The target is the 3',5'-cyclic adenosine monophosphate phosphodiesterase CpdA from Verrucomicrobiae.

Target sequence: MTSRRAFLHHGTLWLAGLGGGRLLAAEPDASPLLRVGLMTDLHYADKEPARTRFYREALAKLDEAVQVMNRKKPALVVELGDFIDQADSVEKEIEWLKTMESHFARLAMPRHYVLGNHCVGTLTKQEFAAHTQASGSHESFEAGGVTFLILDACFRSDGTPYSRRNFDWKDANIPANQLSWLDDRLAKASGPVIVLAHQRLDADKAHAVQNAAAVRSLLEKSGKVLGVFQGHSHKNGYQQINGIHYTTLVAMVEGSGAENNGYTLLDIHADGSLRLNGFRQQVDRALKHA

Starting minibinder sequence: MYRLYVELELYKTDDPEGFDPWNSYPLYEAETNNRFATLKDQIEEAEEFKEEVMNALLDHADKETREKVEAAFDELLKELREEAAK

In silico complex, binder last:
Amino acid sequence: MTSRRAFLHHGTLWLAGLGGGRLLAAEPDASPLLRVGLMTDLHYADKEPARTRFYREALAKLDEAVQVMNRKKPALVVELGDFIDQADSVEKEIEWLKTMESHFARLAMPRHYVLGNHCVGTLTKQEFAAHTQASGSHESFEAGGVTFLILDACFRSDGTPYSRRNFDWKDANIPANQLSWLDDRLAKASGPVIVLAHQRLDADKAHAVQNAAAVRSLLEKSGKVLGVFQGHSHKNGYQQINGIHYTTLVAMVEGSGAENNGYTLLDIHADGSLRLNGFRQQVDRALKHA
Amino acid sequence: MYRLYVELELYKTDDPEGFDPWNSYPLYEAETNNRFATLKDQIEEAEEFKEEVMNALLDHADKETREKVEAAFDELLKELREEAAK
Repeated sequence: MTSRRAFLHHGTLWLAGLGGGRLLAAEPDASPLLRVGLMTDLHYADKEPARTRFYREALAKLDEAVQVMNRKKPALVVELGDFIDQADSVEKEIEWLKTMESHFARLAMPRHYVLGNHCVGTLTKQEFAAHTQASGSHESFEAGGVTFLILDACFRSDGTPYSRRNFDWKDANIPANQLSWLDDRLAKASGPVIVLAHQRLDADKAHAVQNAAAVRSLLEKSGKVLGVFQGHSHKNGYQQINGIHYTTLVAMVEGSGAENNGYTLLDIHADGSLRLNGFRQQVDRALKHA
Repeated sequence: MYRLYVELELYKTDDPEGFDPWNSYPLYEAETNNRFATLKDQIEEAEEFKEEVMNALLDHADKETREKVEAAFDELLKELREEAAK
């Protein structure tokens, strides 16, 4: 079922812009240059559900995603943050982190982590990294001729890293030294770039990085960034801004039962086009190179 | 279950008909596509998406275009709210 052409049970409007409107369906094409797996916002915790969030079910949802990734064999898998939720103590959060890591470690391919505000809200970044394969902050890596840049927006506006609930969750920032690192990595990238983040870079509201505009300016200046993939707001979302695709993935914690899971494969094509092949509540999307 | 699927594409073209997929250049694109247990949550998503798009369009569209997009959102929200009132 293609998400672009799906119809709702109740009325929904598709919009055509005044300058000329269209709906485009991307055709299936040749094998991708690289395939990667993405998932986000598992929020595992051993606690009762809250509103729409079913924390304990994150383990079963992760297990399904791991089985699918091991069958589909992407080159790597990235979780886009908020792997665990908050506990009453550091010790309990570490226990939950170890539990999630033991399940995530069943992946047959390399795995990477984006720090989410719930991952380092109580824990320090070093404590999170000590129990996972996470770098502890931002990092870069290459696969299949593609450069992946993982951003860390878990800093207060004064530059203080998150830990021990020392922050308001809306106070997310990319500090100046990370902006310099990002600029340097973009200049040195020899091929197309994919950016991975937890807090959103495509808005200037509560779920966005406060200095997102500065980040977007660097990405646009480089001319090398195909897309940004993000979490945090828990719902499927998409914007194209100045030639760059910003995609927000559905949160795995949302909704009870396997039907309410969500994760995706991302196909990166030699022509610079991208395709999301979503599972469950995560939608499909064809993203043409602008 | 209630699904909200909204897709917006603003593009520039020299085609007087305004539609040629091979000669159109998108200036701004946005999409939401989510499922909800209640009409209340569906309406909330439509409201949030409208706000996000209208803020983004300050940088990508003239006033006339923004007014037309806003009117389309308002029509959608009116329909959703009328359905929820049943």

All structures and binding outcomes here are computational predictions, and none has been measured.

## Variant 1

What does Y5K, in the binder's first strand, do to predicted affinity?

Result: Predicted affinity is lower than for the starting design. An aromatic ring gives way to a flexible, positive side chain, but neither design has a reliably modelled position on the target, so contacts cannot explain the drop.

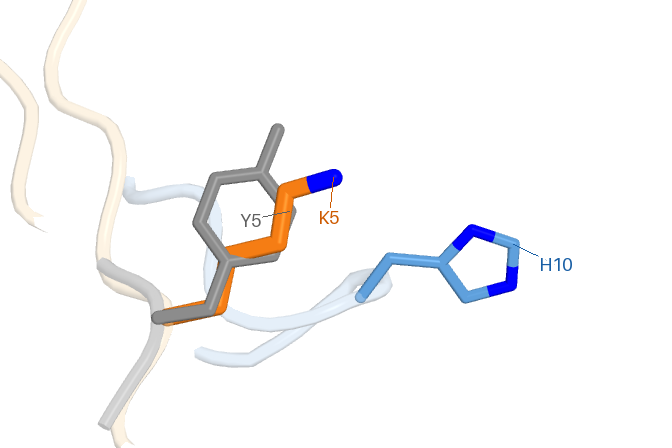
Y5K near target H10, with the old binder overlaid on the new pose, the old side chain in gray, the new one in orange and the target in blue. Each close-up shows one of several predicted models, with close polar atoms joined by dashes; the text counts only contacts that most of the models share.

## Variant 2

How does Y28E, in the binder's second strand, compare with the start?

Result: It lowers predicted affinity. A large aromatic side chain becomes a smaller, acidic one, and where the binder sits remains uncertain.

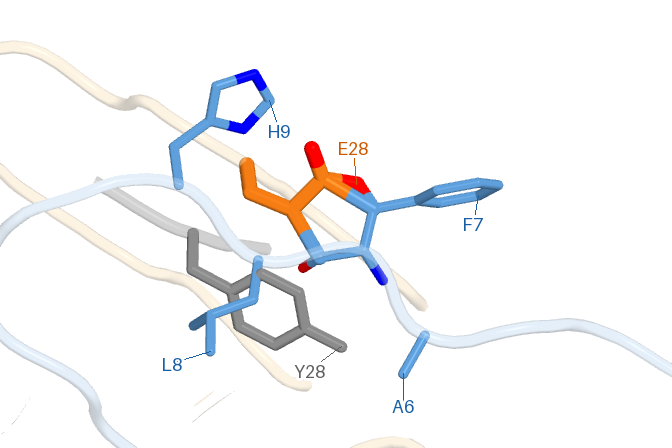
Y28E in overlay, with target A6, F7, L8 and H9.

## Variant 3

What happens with Y25L, in a binder loop?

Result: Predicted affinity falls. Leucine is hydrophobic but lacks tyrosine's ring and hydroxyl. Either could matter, though there is no dependable pose to show it.

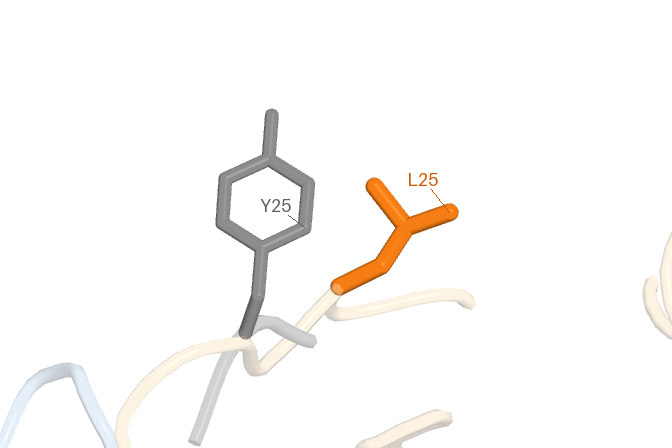
Y25L, with the old binder laid over the new pose.

## Variant 4

Does L80K, in the binder's second helix, raise or lower predicted affinity?

Result: It lowers it. Helical leucines often pack into a protein's core, so a charge here might disturb the fold. No trustworthy contacts are available to suggest another cause.

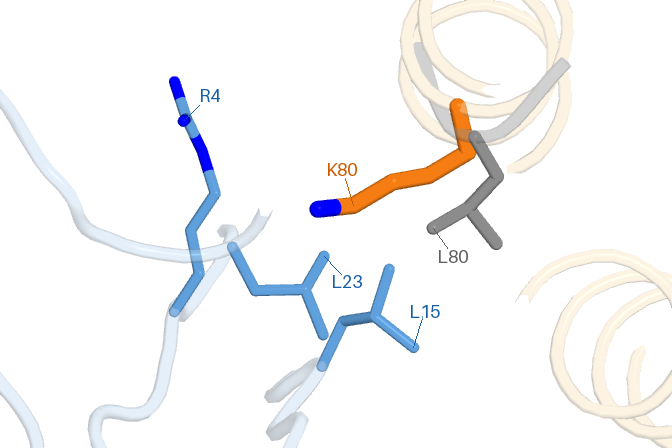
L80K in overlay, beside target R4, L15 and L23.

## Variant 5

How does the binder fare with A30M in its second strand?

Result: Its predicted affinity is lower. Methionine needs much more room than alanine, but with the binder's placement unresolved, crowding is only a guess.

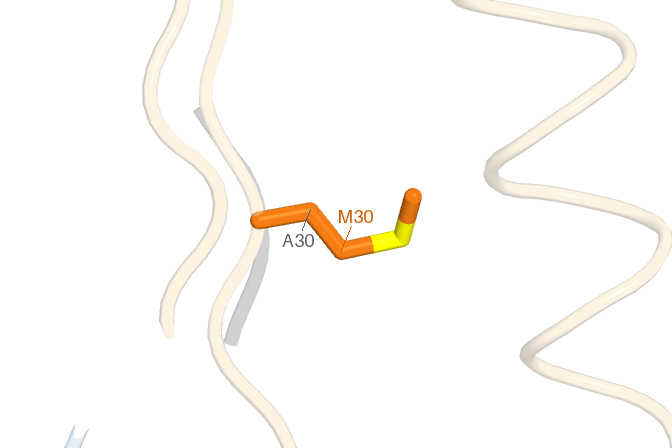
A30M, with the old and new binders superimposed.

## Variant 6

What is the effect of N34R, further along the same strand?

Result: Predicted affinity goes down. A compact, neutral amide becomes a long, positive side chain, and neither version docks convincingly enough to reveal a cause.

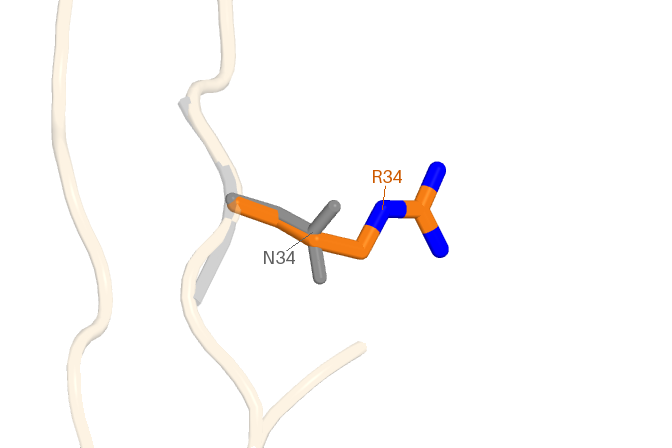
An overlaid close-up of N34R.

## Variant 7

What follows from E31M, also in the binder's second strand?

Result: The variant has lower predicted affinity. Exchanging a negative charge for a flexible hydrophobic side chain leaves the binding arrangement in doubt.

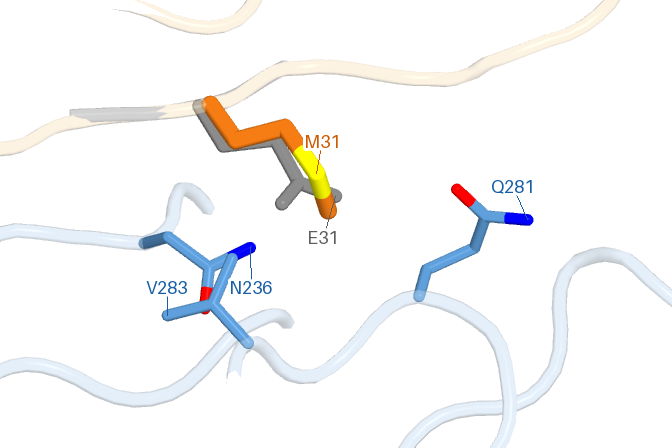
E31M in overlay, with target N236, Q281 and V283.

## Variant 8

How does E83L, near the end of the binder's second helix, affect the prediction?

Result: Predicted affinity is lower. Leucine generally suits helices, but it removes a charge. With no reliable pose before or after, the reason stays open.

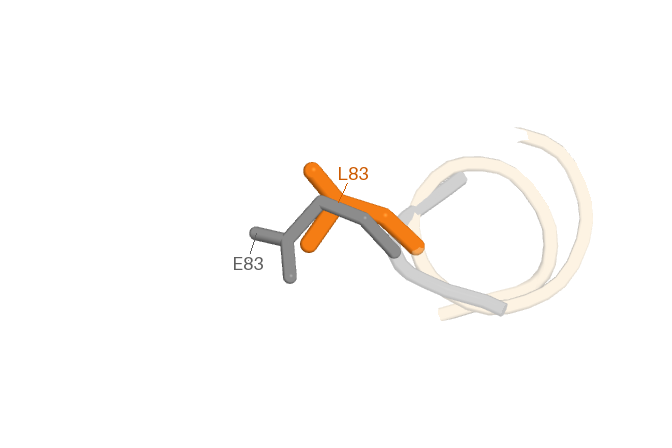
E83L, with the old binder superimposed on the new pose.

## Variant 9

What does E31L do in the binder's second strand?

Result: It lowers predicted affinity, and the start remains the best design so far. Both leucine and methionine trail glutamate here, which suggests that the acidic group is useful, although these uncertain poses identify no partner for it.

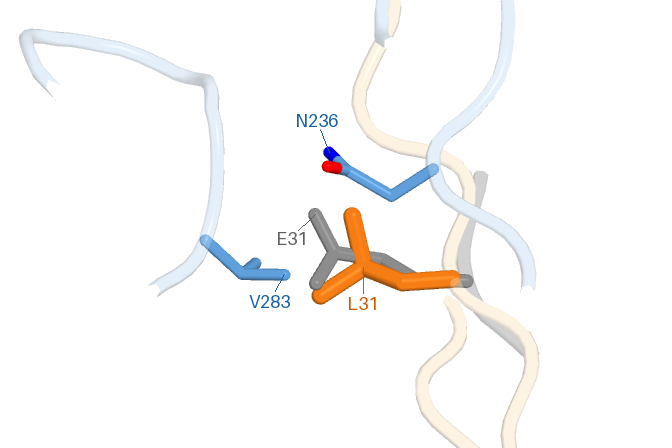
E31L in overlay, near target N236 and V283.

## Variant 10

How does E29V, in the same strand, compare with the start?

Result: Predicted affinity is far higher, and E29V is carried forward. The previously uncertain pose becomes well defined: binder V29 rests against target Y238 and Q240, and its backbone hydrogen-bonds to that of Q240. Valine's branched side chain favors strand geometry, so it plausibly helps the binder pair with this target strand while offering a nonpolar surface to the tyrosine ring.

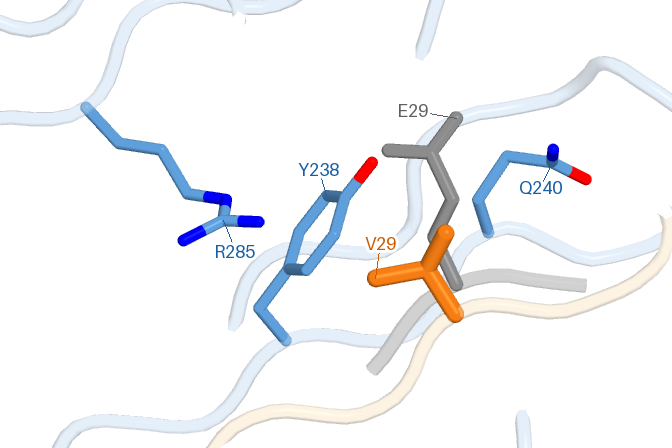
E29V with target Y238, Q240 and R285.

## Variant 11

With E29V in place, what does N34I do in the binder's second strand?

Result: Predicted affinity is far lower than for the best design so far. Binder N34 lies against target K235 and N236, and its hydrogen bonds to N236 include one to the backbone. Isoleucine's side chain cannot form such bonds, which may be why the pose becomes uncertain. Since arginine also fared worse earlier, a short polar side chain seems preferred.

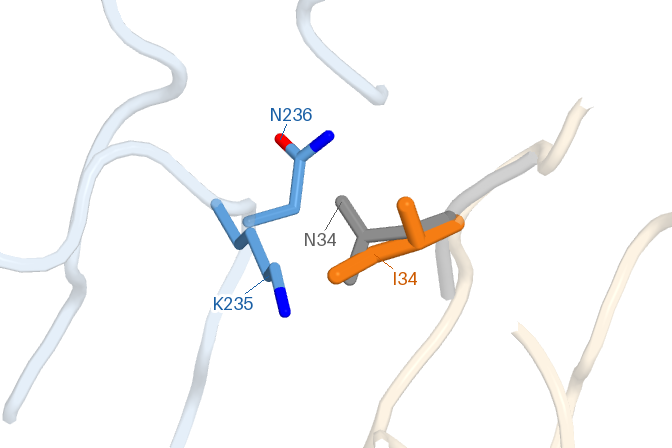
N34I laid onto the earlier pose, with target K235 and N236.

## Variant 12

What happens with A30S, next to binder V29?

Result: Predicted affinity drops steeply. Binder A30 only grazes target Y238 and Q239, yet with serine the binder has no dependable placement. Such light contacts do not explain so large a loss. Taken with A30M, it suggests a need for a side chain that is both small and nonpolar.

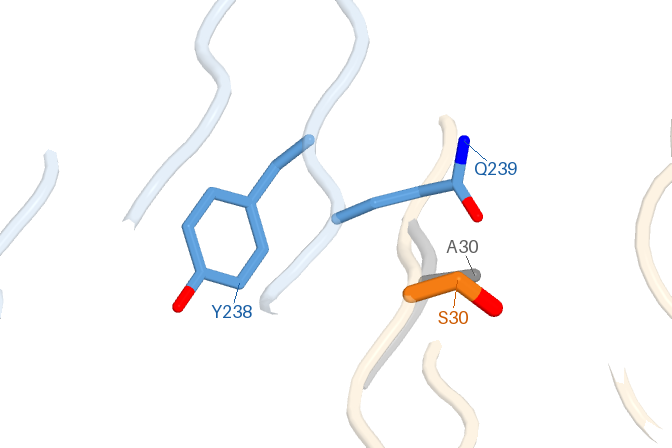
A30S beside target Y238 and Q239.

## Variant 13

How does the binder loop respond to Y25K?

Result: Predicted affinity is lower, so tyrosine stays. Binder Y25 nestles against target Q240, H289 and A290 and hydrogen-bonds to the backbone of K288. Lysine makes only a hydrogen bond to the backbone of target A290, and neighboring binder P26 loses its backbone hydrogen bond to target Q240. The ring and hydroxyl probably help seat the loop, which also fits the Y25L result.

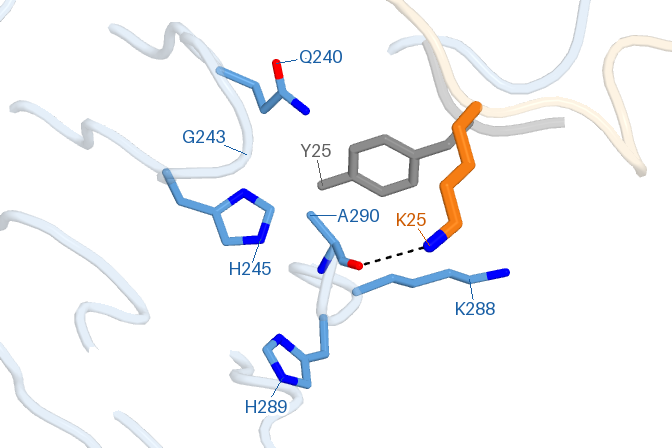
Y25K among target Q240, G243, H245, K288, H289 and A290.

## Variant 14

What is the effect of V6M, in the binder's first strand?

Result: Predicted affinity is much lower. Binder V6 makes only glancing contact with target L13, and with methionine the pose is no longer reliable. That contact alone says little about why, but a longer, unbranched side chain may support the strand or the binder's own packing less well.

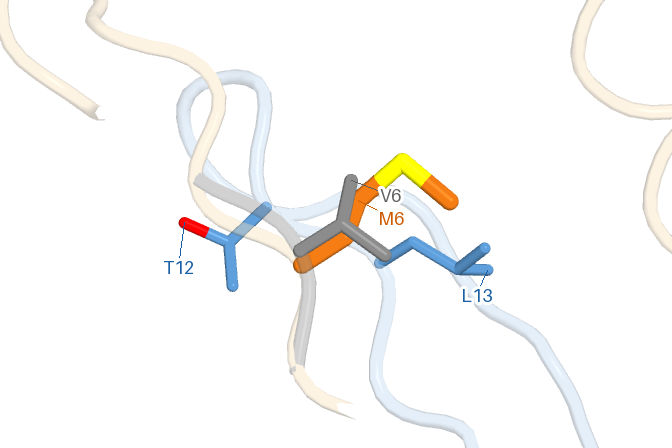
V6M laid onto the earlier pose, near target T12 and L13.

## Variant 15

What does E7R, a charge reversal in the binder's first strand, do?

Result: Predicted affinity is higher, making E7R + E29V the best design so far. Binder E7 forms a backbone-to-backbone hydrogen bond with target L15 and a salt bridge with target R285, whereas R7 merely brushes target L15 and Y238. These local contacts do not explain the gain. The binder also shifts on the target, so the benefit may come from the new arrangement, in which binder E31 pairs with target R285.

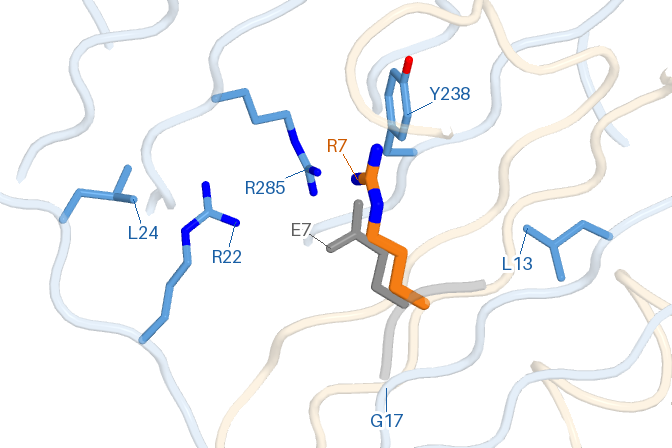
E7R with target L13, G17, R22, L24, Y238 and R285.

## Variant 16

How does K12L, in the binder's first strand, fare when added to E7R + E29V?

Result: Predicted affinity is far lower, and the edit is dropped. Binder K12 has no consistent partner on the target, yet leucine leaves the pose uncertain. Direct contacts offer no explanation, though the charge might matter to the binder's own structure.

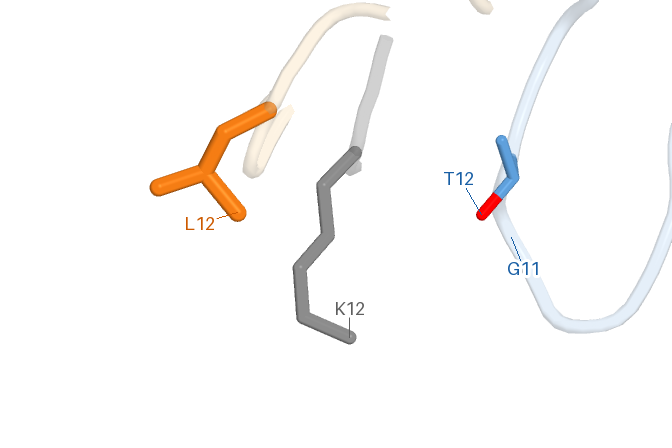
K12L laid onto the earlier pose, with target G11 and T12.

## What this target wants from a binder

The best design overall is E7R + E29V, with a confidently modelled interface and far higher predicted affinity than the start.

Its sequence: MYRLYVRLELYKTDDPEGFDPWNSYPLYVAETNNRFATLKDQIEEAEEFKEEVMNALLDHADKETREKVEAAFDELLKELREEAAK

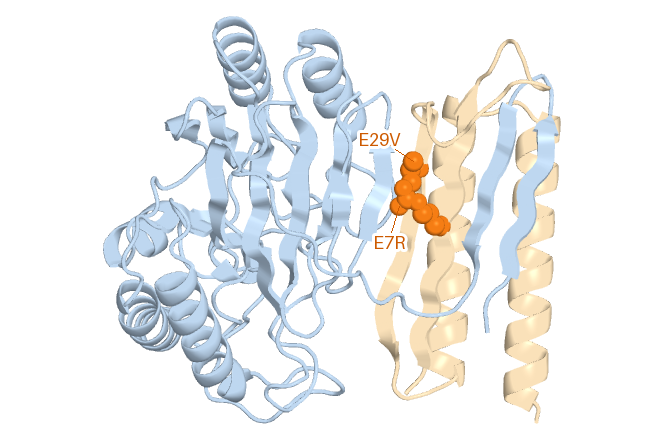
The whole final complex, with the target pale blue, the binder pale orange and the side chains changed by E7R + E29V as orange spheres.

The predictions favor a binder strand that pairs with the target strand spanning Y238 to I241. Valine at binder position 29 brings the large gain, packing against target Y238 and Q240. On one side, binder Y28 lies against target Q239 and I241. On the other, binder E31 bonds backbone to backbone with target Y238 and forms a salt bridge with R285. Nearby, the binder does best with tyrosine at 25, a small alanine at 30 and a hydrogen-bonding asparagine at 34.

In the binder's first strand, the predictions favor valine at 6, arginine over glutamate at 7 and lysine at 12, although none makes much direct contact. Other modelled contacts are untested by edits: binder L8 and L10 lean on target W14 and T12, and acidic helix residues meet basic ones, with binder E45 and E48 at target K235, E52 at R200 and E75 at R5.

The predictions argue against trading away the binder's tyrosines at 5, 25 and 28, putting hydrophobic side chains at 12, 31, 34 or 83, enlarging 6 or 30, or placing lysine at 80. The evidence at 5, 28, 31, 80 and 83 is less secure, because those comparisons involve only uncertain poses.